Nanobody changes at the surface of a DUF1905 protein

The starting design was a nanobody that sat across several strands and adjoining loops of its target, a DUF1905 domain-containing protein from Chloroflexota. All structures and shifts in binding described here were computed, and none was measured.

Target sequence: MSEPDNKVFDATVQKEGSFTFVAIPFSPREAWGAKPRYPVTGTINDIAVRGTLGALGKDYFLRLAAAWLRDSGIKPGEKVIVKLSLAEPRLSSSNQE

Starting nanobody: QVQLQESGGGLVQPGGSLRLSCAASGSIFSINIMGWYRQTPGNQRELVATIMGSIPLEYADSLKGRFTISRENAENTVYLQMNSLKPEDTAIYYCKYVGFGPYRPSTSYWGQGTQVTVSS

Structure prediction before any mutation:
Amino acid sequence: MSEPDNKVFDATVQKEGSFTFVAIPFSPREAWGAKPRYPVTGTINDIAVRGTLGALGKDYFLRLAAAWLRDSGIKPGEKVIVKLSLAEPRLSSSNQE
Amino acid sequence: QVQLQESGGGLVQPGGSLRLSCAASGSIFSINIMGWYRQTPGNQRELVATIMGSIPLEYADSLKGRFTISRENAENTVYLQMNSLKPEDTAIYYCKYVGFGPYRPSTSYWGQGTQVTVSS
Repeated sequence: MSEPDNKVFDATVQKEGSFTFVAIPFSPREAWGAKPRYPVTGTINDIAVRGTLGALGKDYFLRLAAAWLRDSGIKPGEKVIVKLSLAEPRLSSSNQE
Repeated sequence: QVQLQESGGGLVQPGGSLRLSCAASGSIFSINIMGWYRQTPGNQRELVATIMGSIPLEYADSLKGRFTISRENAENTVYLQMNSLKPEDTAIYYCKYVGFGPYRPSTSYWGQGTQVTVSS
């Protein structure tokens, strides 16, 4: 059984200039295995979100697009509840039973 | 406790070039954004350019590709190459370092500023 791994965590929306993001407080490699990239899907405050995690050294982040922020009404500095799992890039990733 | 040391400002004629540098030291954050801002008297500081790691994130549209931000690998020194300088680029240029932790607000640090004067 593959861990589907809906990771749930609190985060503060960070911003510098036009770059807005949430930091990832866990290791994607430990949660989902070593992969060349981590496309993710889920919600922020129950609002659908998707993207590919960015990396800087050992730390990861999810950038939030300007259009998504405008449509969601979420603002920088806000504390949010984030739920993420790996996204399926095109085919089913369900394995298991 | 990040300290910033800026250098490279000065007086230059229109059309000239300058290269600013900013070295960050101290308790460096693994996720950080560094950048340059500028300010003229009576106005707010305005964004010039920002960088995360070695990847530039943003340039002010008004610069039209005349300025380039870069960062030395792994080191915490950023540069601003300013080409084709114009009198309206005259300002105090400030380095900014923003460090991010996973669960708390970011922490921002500013340099003392370096004067750039473009005058004929």

Numbering runs sequentially along each chain, without an antibody scheme, and residues belong to the binder unless marked as the target's.

All three binding loops, CDR1 to CDR3, took part. Target E16 was surrounded by a salt bridge from K96, a hydrogen bond from framework Y37, and packing from I33 and V98. I33, M52 and L57 gathered around target F19, while CDR3 ran past target Q14.

Trial 1 made F100L and Y103L in CDR3, where F100 had rested against target Q14 and F21, and Y103 against target P25. Computed binding went down. The variant could not be placed reliably, so contacts cannot explain the cost of removing these rings.

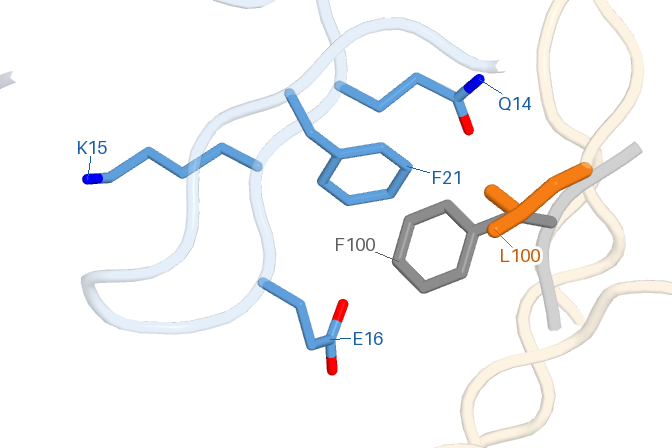
F100L beside target Q14, K15, E16 and F21, with the old side chain gray, the new one orange and target residues blue. These views use one predicted model apiece and draw its polar contacts as dashes; only those that persist from model to model count as bonds in the text.

Trial 2 paired F100L with I31E in CDR1, replacing residues that touched target Q14 and F21, and target F21 and D59, respectively. The calculation disfavored the pair. No dependable pose emerged, though glutamate may have been repelled by the acidic target D59.

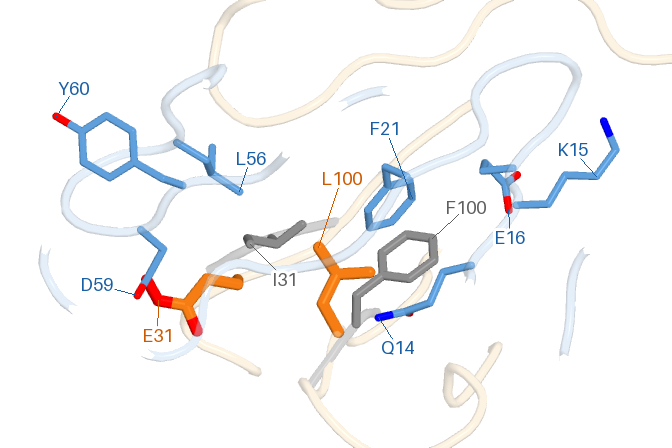
I31E and F100L near target Q14, F21 and D59.

Trial 3 made I31L and G101V. I31 lay against target F21 and D59, while G101 in CDR3 only grazed target Q14 and A23. The predicted gain was large, and both changes were kept. L31 packed against target L56 and D59, and the V101 backbone hydrogen-bonded to target Q14. Nearby, P102 gained a backbone-to-backbone bond with target T12 and contact with target A23, and Y103 reached target D10. Both loops probably fitted better, though their contributions cannot be separated.

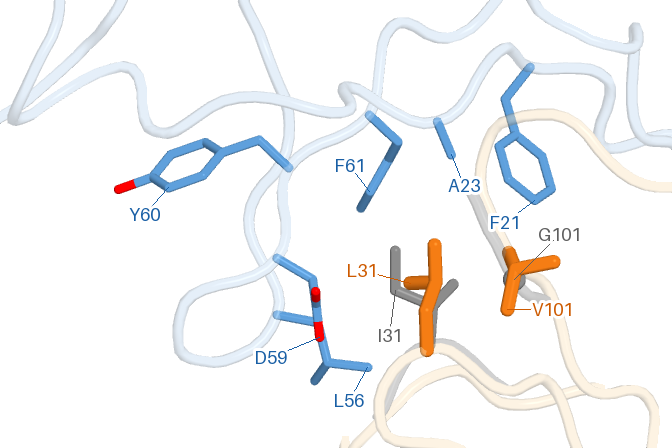
I31L and G101V with target F21, A23, L56 and D59.

Trial 4 tried P102M and R104Q in CDR3. P102 bonded to target T12 and touched target A23 and P25, and the R104 backbone bonded to target Q14. The result was a predicted loss. Q104 kept its bond and M102 added target I24 to its packing, but the bonds from 102 to target T12 and from V101 to target Q14 vanished. Proline's rigid ring may have held the loop in shape for them.

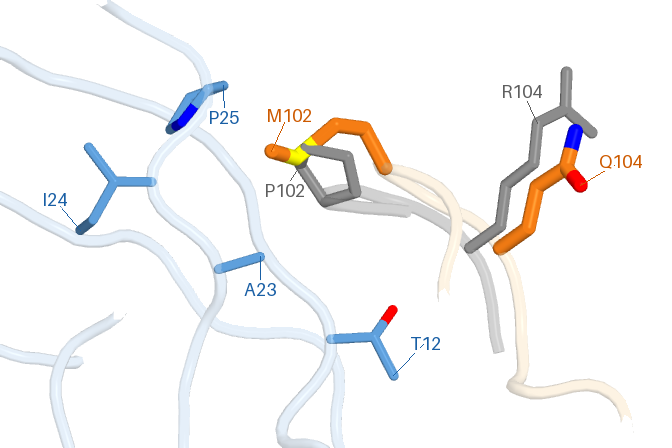
P102M and R104Q with target T12, A23, I24 and P25.

Trial 5 combined L31I with Y103R. L31 had touched target L56 and D59, and Y103 target D10. Computed binding fell sharply. I31 exchanged target L56 for target F21. R103 touched target D10 and P25 and bonded to the former's backbone, but P102 lost its bond to target T12. The new bond apparently could not offset the lost contacts.

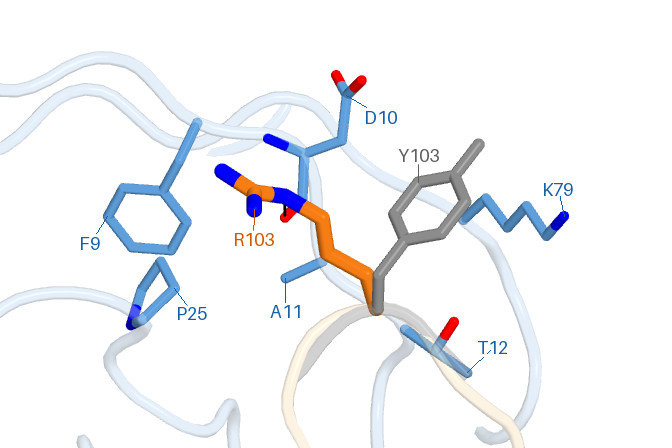
Y103R among target D10, T12, P25 and K79.

Trial 6 made S30G in CDR1 and V98N in CDR3. S30 had hydrogen-bonded to target D59, and V98 had packed against target E16. The calculation favored the pair, which joined the best design so far. N98 now hydrogen-bonded to target E16, plausibly because an amide suits a carboxylate better than a hydrocarbon does. G30 gave up its bond, but its flexibility may have helped L31 reach target A23.

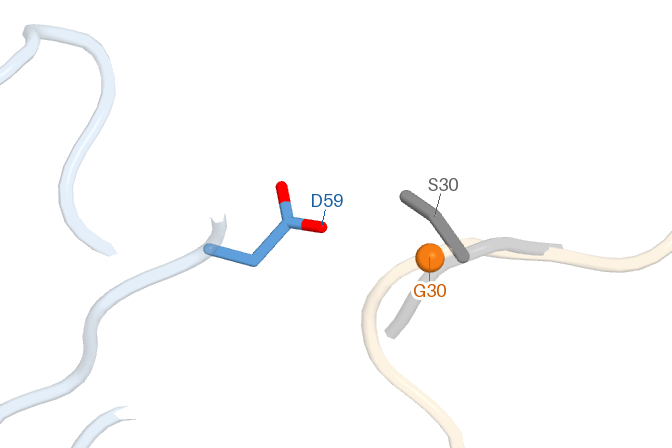
S30G beside target D59.

Trial 7 introduced P102K and Y103R. Both old residues made backbone bonds to target T12, with P102 also touching target A23 and P25, and Y103 target D10. This was predicted to be very harmful. The new residues touched only target P25, while L31 lost target A23 and V101 its bond to target Q14. Long, charged side chains seem to have unseated the loop.

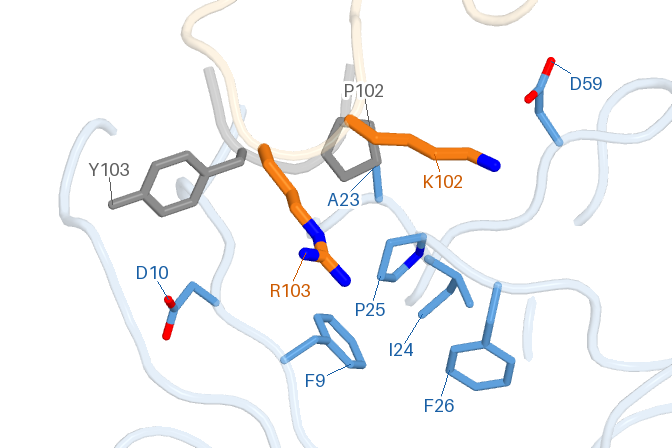
P102K and Y103R near target D10, A23 and P25.

Trial 8 made the reversions G30S and L31I. G30 only brushed target L56 and D59, whereas L31 nestled among target A23, L56, D59 and F61. A large predicted loss followed. S30 recovered its bond to target D59, but I31 touched that residue alone. Isoleucine branches closer to the backbone than leucine, which probably suited this hydrophobic patch less well.

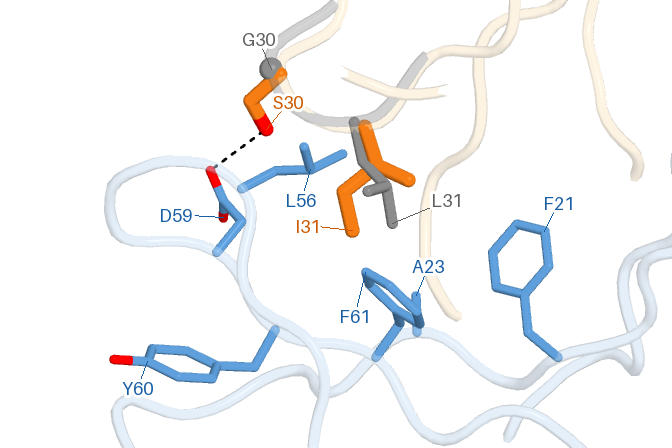
L31I and G30S with target A23, L56, D59 and F61.

Trial 9 joined G30S to R104S, where G30 skimmed target L56 and D59 and the R104 backbone bonded to target Q14. Computed binding declined. S104 retained that bond and S30 bonded to target D59, yet L31 again lost target A23. This suggests that serine's hydrogen bond came at the expense of its neighbor's packing.

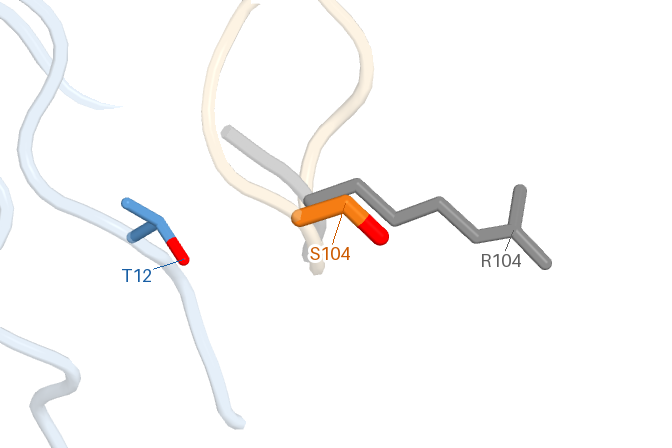
R104S beside target T12.

Trial 10 made I28F and R104G. I28 in CDR1 had no lasting contact with the target, and R104 held target Q14 through its backbone. Computed binding went up, and both changes were carried forward. F28 also lacked steady contact, but the G104 backbone bonded to target T12 as well as Q14. Y103 traded its bond to target T12 for packing against target A11 and K79. Glycine probably let the loop settle along the strand, although a contribution from F28 cannot be excluded.

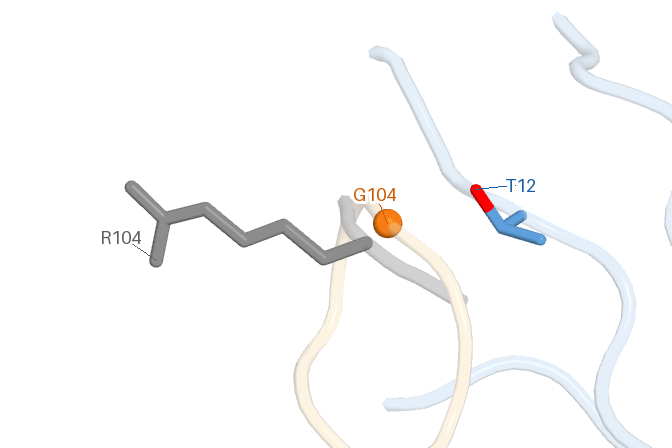
R104G beside target T12.

Trial 11 tested N98M and V101S, at residues that hydrogen-bonded to target E16 and Q14, respectively. The calculation strongly disfavored them. M98 merely packed against target E16, S101 made only glancing contact, and Y103 left target D10, A11 and K79 for target P25. Losing both bonds and shifting the loop likely contributed.

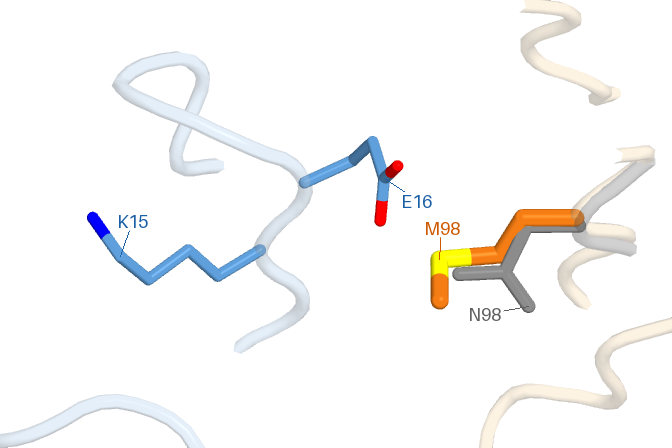
N98M near target K15 and E16.

Trial 12 made I33P in CDR1 and G53D in CDR2. I33 lay against target E16 and F19, and G53 scarcely reached target L56. The predicted loss was large. With no reliable pose the cause is uncertain, but proline may have distorted CDR1, and aspartate is a poor partner for leucine.

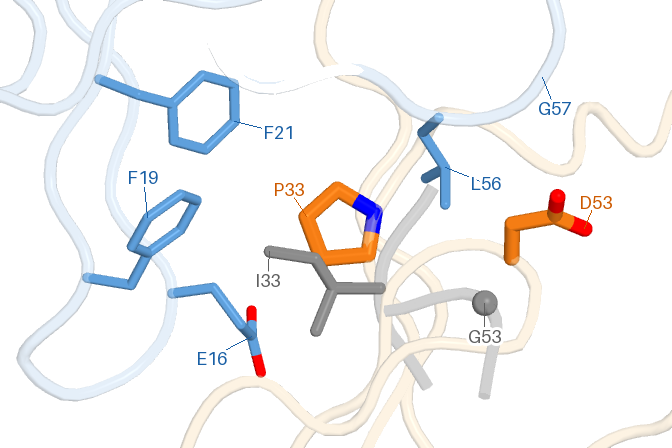
I33P and G53D with target E16, F19 and L56.

Trial 13 combined I33M and G104Y. I33 touched target E16 and F19, and G104 bonded to target T12 and Q14. Computed binding dropped steeply. M33 kept the same partners, but Y104 lost target T12, while Y103 regained its bond there and left target A11. Like arginine, glutamine and serine at 104, tyrosine may have prevented the backbone arrangement that glycine allowed.

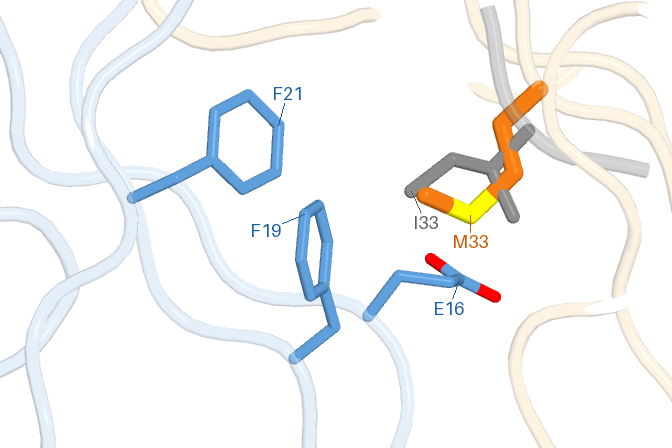
I33M among target E16, F19 and F21.

Trial 14 tried M52L and Y103W. M52 in CDR2 spanned target F19, L56 and F61, and Y103 covered target D10, A11 and K79. The pair was predicted to be harmful. W103 kept tyrosine's partners, whereas L52 lost target F19, suggesting that methionine's longer reach mattered.

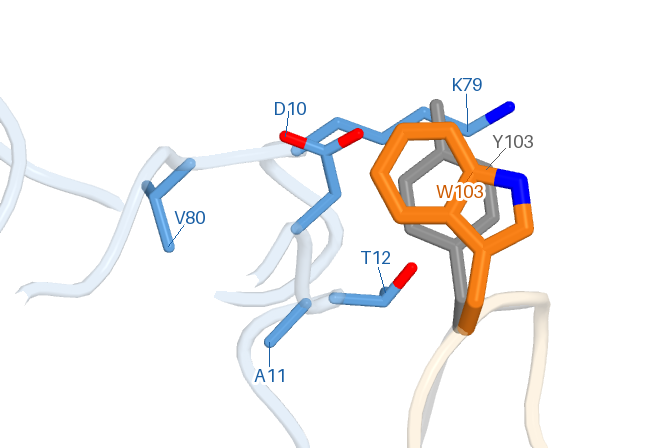
Y103W beside target D10, A11 and K79.

Trial 15 made E58I and F100D. E58 in CDR2 hydrogen-bonded to the side chain and backbone of target S18, and F100 leaned on target Q14 and F21. The calculation heavily disfavored this variant. Its placement was uncertain, but isoleucine's side chain cannot hydrogen-bond, and aspartate was probably a poor substitute for aromatic packing.

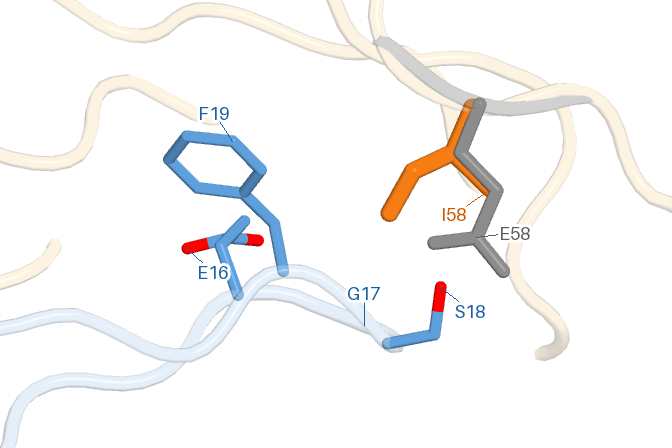
E58I, laid onto the earlier design's pose, near target G17, S18 and F19.

Trial 16 paired G30R with Y103T. G30 lightly touched target L56 and D59, and Y103 rested on target D10, A11 and K79. Computed binding went down. R30 formed a salt bridge with target D59 and T103 bonded to the backbone of target D10, but T103 packed only against target K79, and L31 lost target F61. The added polar contacts seemingly counted for less than the lost packing.

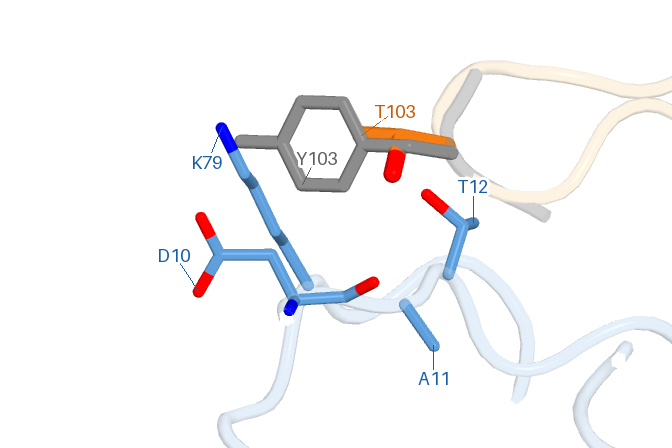
Y103T beside target D10, A11 and K79.

Trial 17 introduced L57S and E58S in CDR2, where L57 touched target F19 and E58 both bonded to and packed against target S18. A large predicted loss resulted. S57 still reached target F19, and S58 kept the hydrogen bonds without the packing. The small serines presumably covered too little surface.

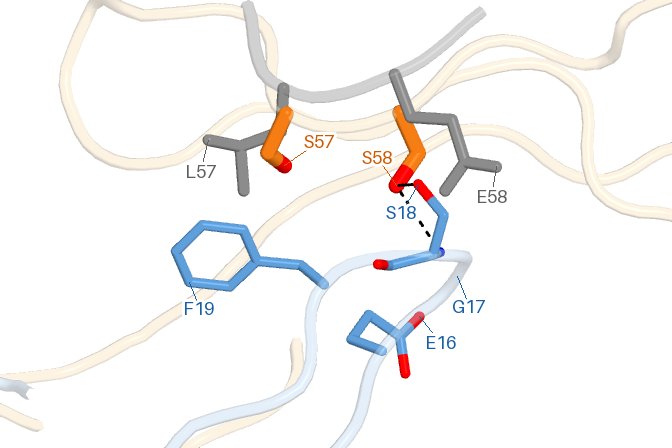
E58S and L57S near target S18 and F19.

Trial 18 made L31F and N32Y in CDR1. L31 sat against target A23, L56 and F61, and N32 grazed target L56. The changes were predicted to be very harmful. Y32 remained peripheral, and F31 touched target F21, L56, D59 and F61, but neither it nor P102 retained target A23. The larger ring may have crowded the patch shared by the two loops.

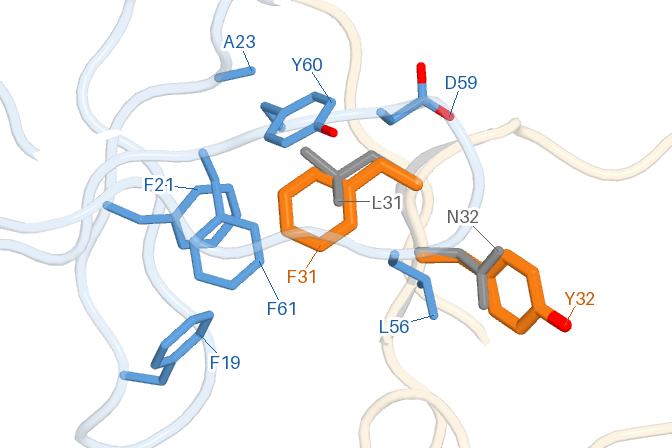
L31F and N32Y among target F21, A23, L56 and F61.

Trial 19 tested N32D and I33N, where N32 skimmed target L56 and I33 packed against target E16 and F19. Computed binding fell substantially. No trustworthy pose was available to explain it, though asparagine likely made a poor partner for the ring of target F19.

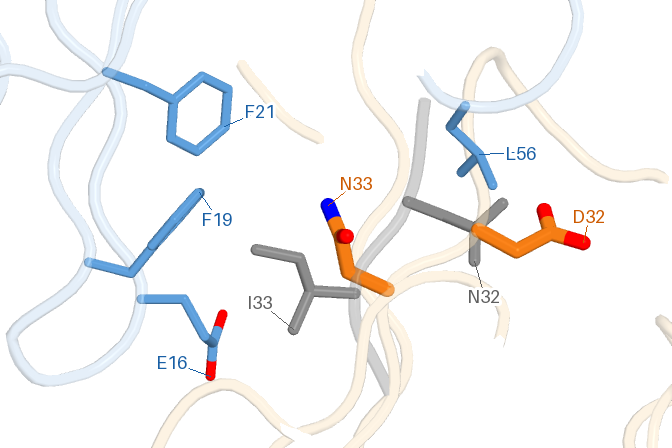
I33N and N32D, laid onto the earlier design's pose, near target E16, F19 and L56.

The best design overall came from trial 10 and carried I28F, S30G, I31L, V98N, G101V and R104G. Its interface was modelled with confidence, and its predicted binding was far better than that of the start.

Final nanobody: QVQLQESGGGLVQPGGSLRLSCAASGSFFGLNIMGWYRQTPGNQRELVATIMGSIPLEYADSLKGRFTISRENAENTVYLQMNSLKPEDTAIYYCKYNGFVPYGPSTSYWGQGTQVTVSS

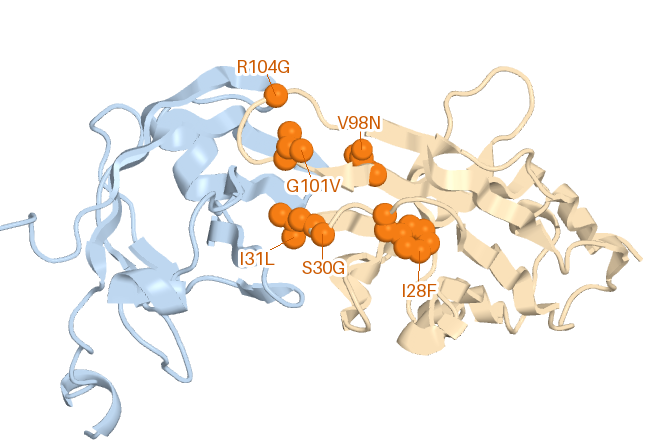
The final complex, with the target pale blue, the binder pale orange and side chains that differ from the start as orange spheres.

Against this target, the predictions favor well-fitted hydrophobic side chains: leucine at 31 against target A23, L56 and F61, with I33, M52 and L57 around target F19, and F100 against target Q14 and F21. They favor polar partners for target E16, with N98 joining the unvaried Y37 and K96, and glutamate at 58 for target S18. Along target D10 to Q14, they favor backbone hydrogen bonds from V101, P102 and G104, with tyrosine packing at 103. Glycine at 30 and 104 appears to help neighboring residues settle.

The predictions disfavor polar or charged replacements at the hydrophobic positions, isoleucine or a bulky ring at 31, loss of proline at 102, and hydrogen bonds or salt bridges gained at the cost of packing. Because every trial changed two residues, each preference at a single position remains an inference.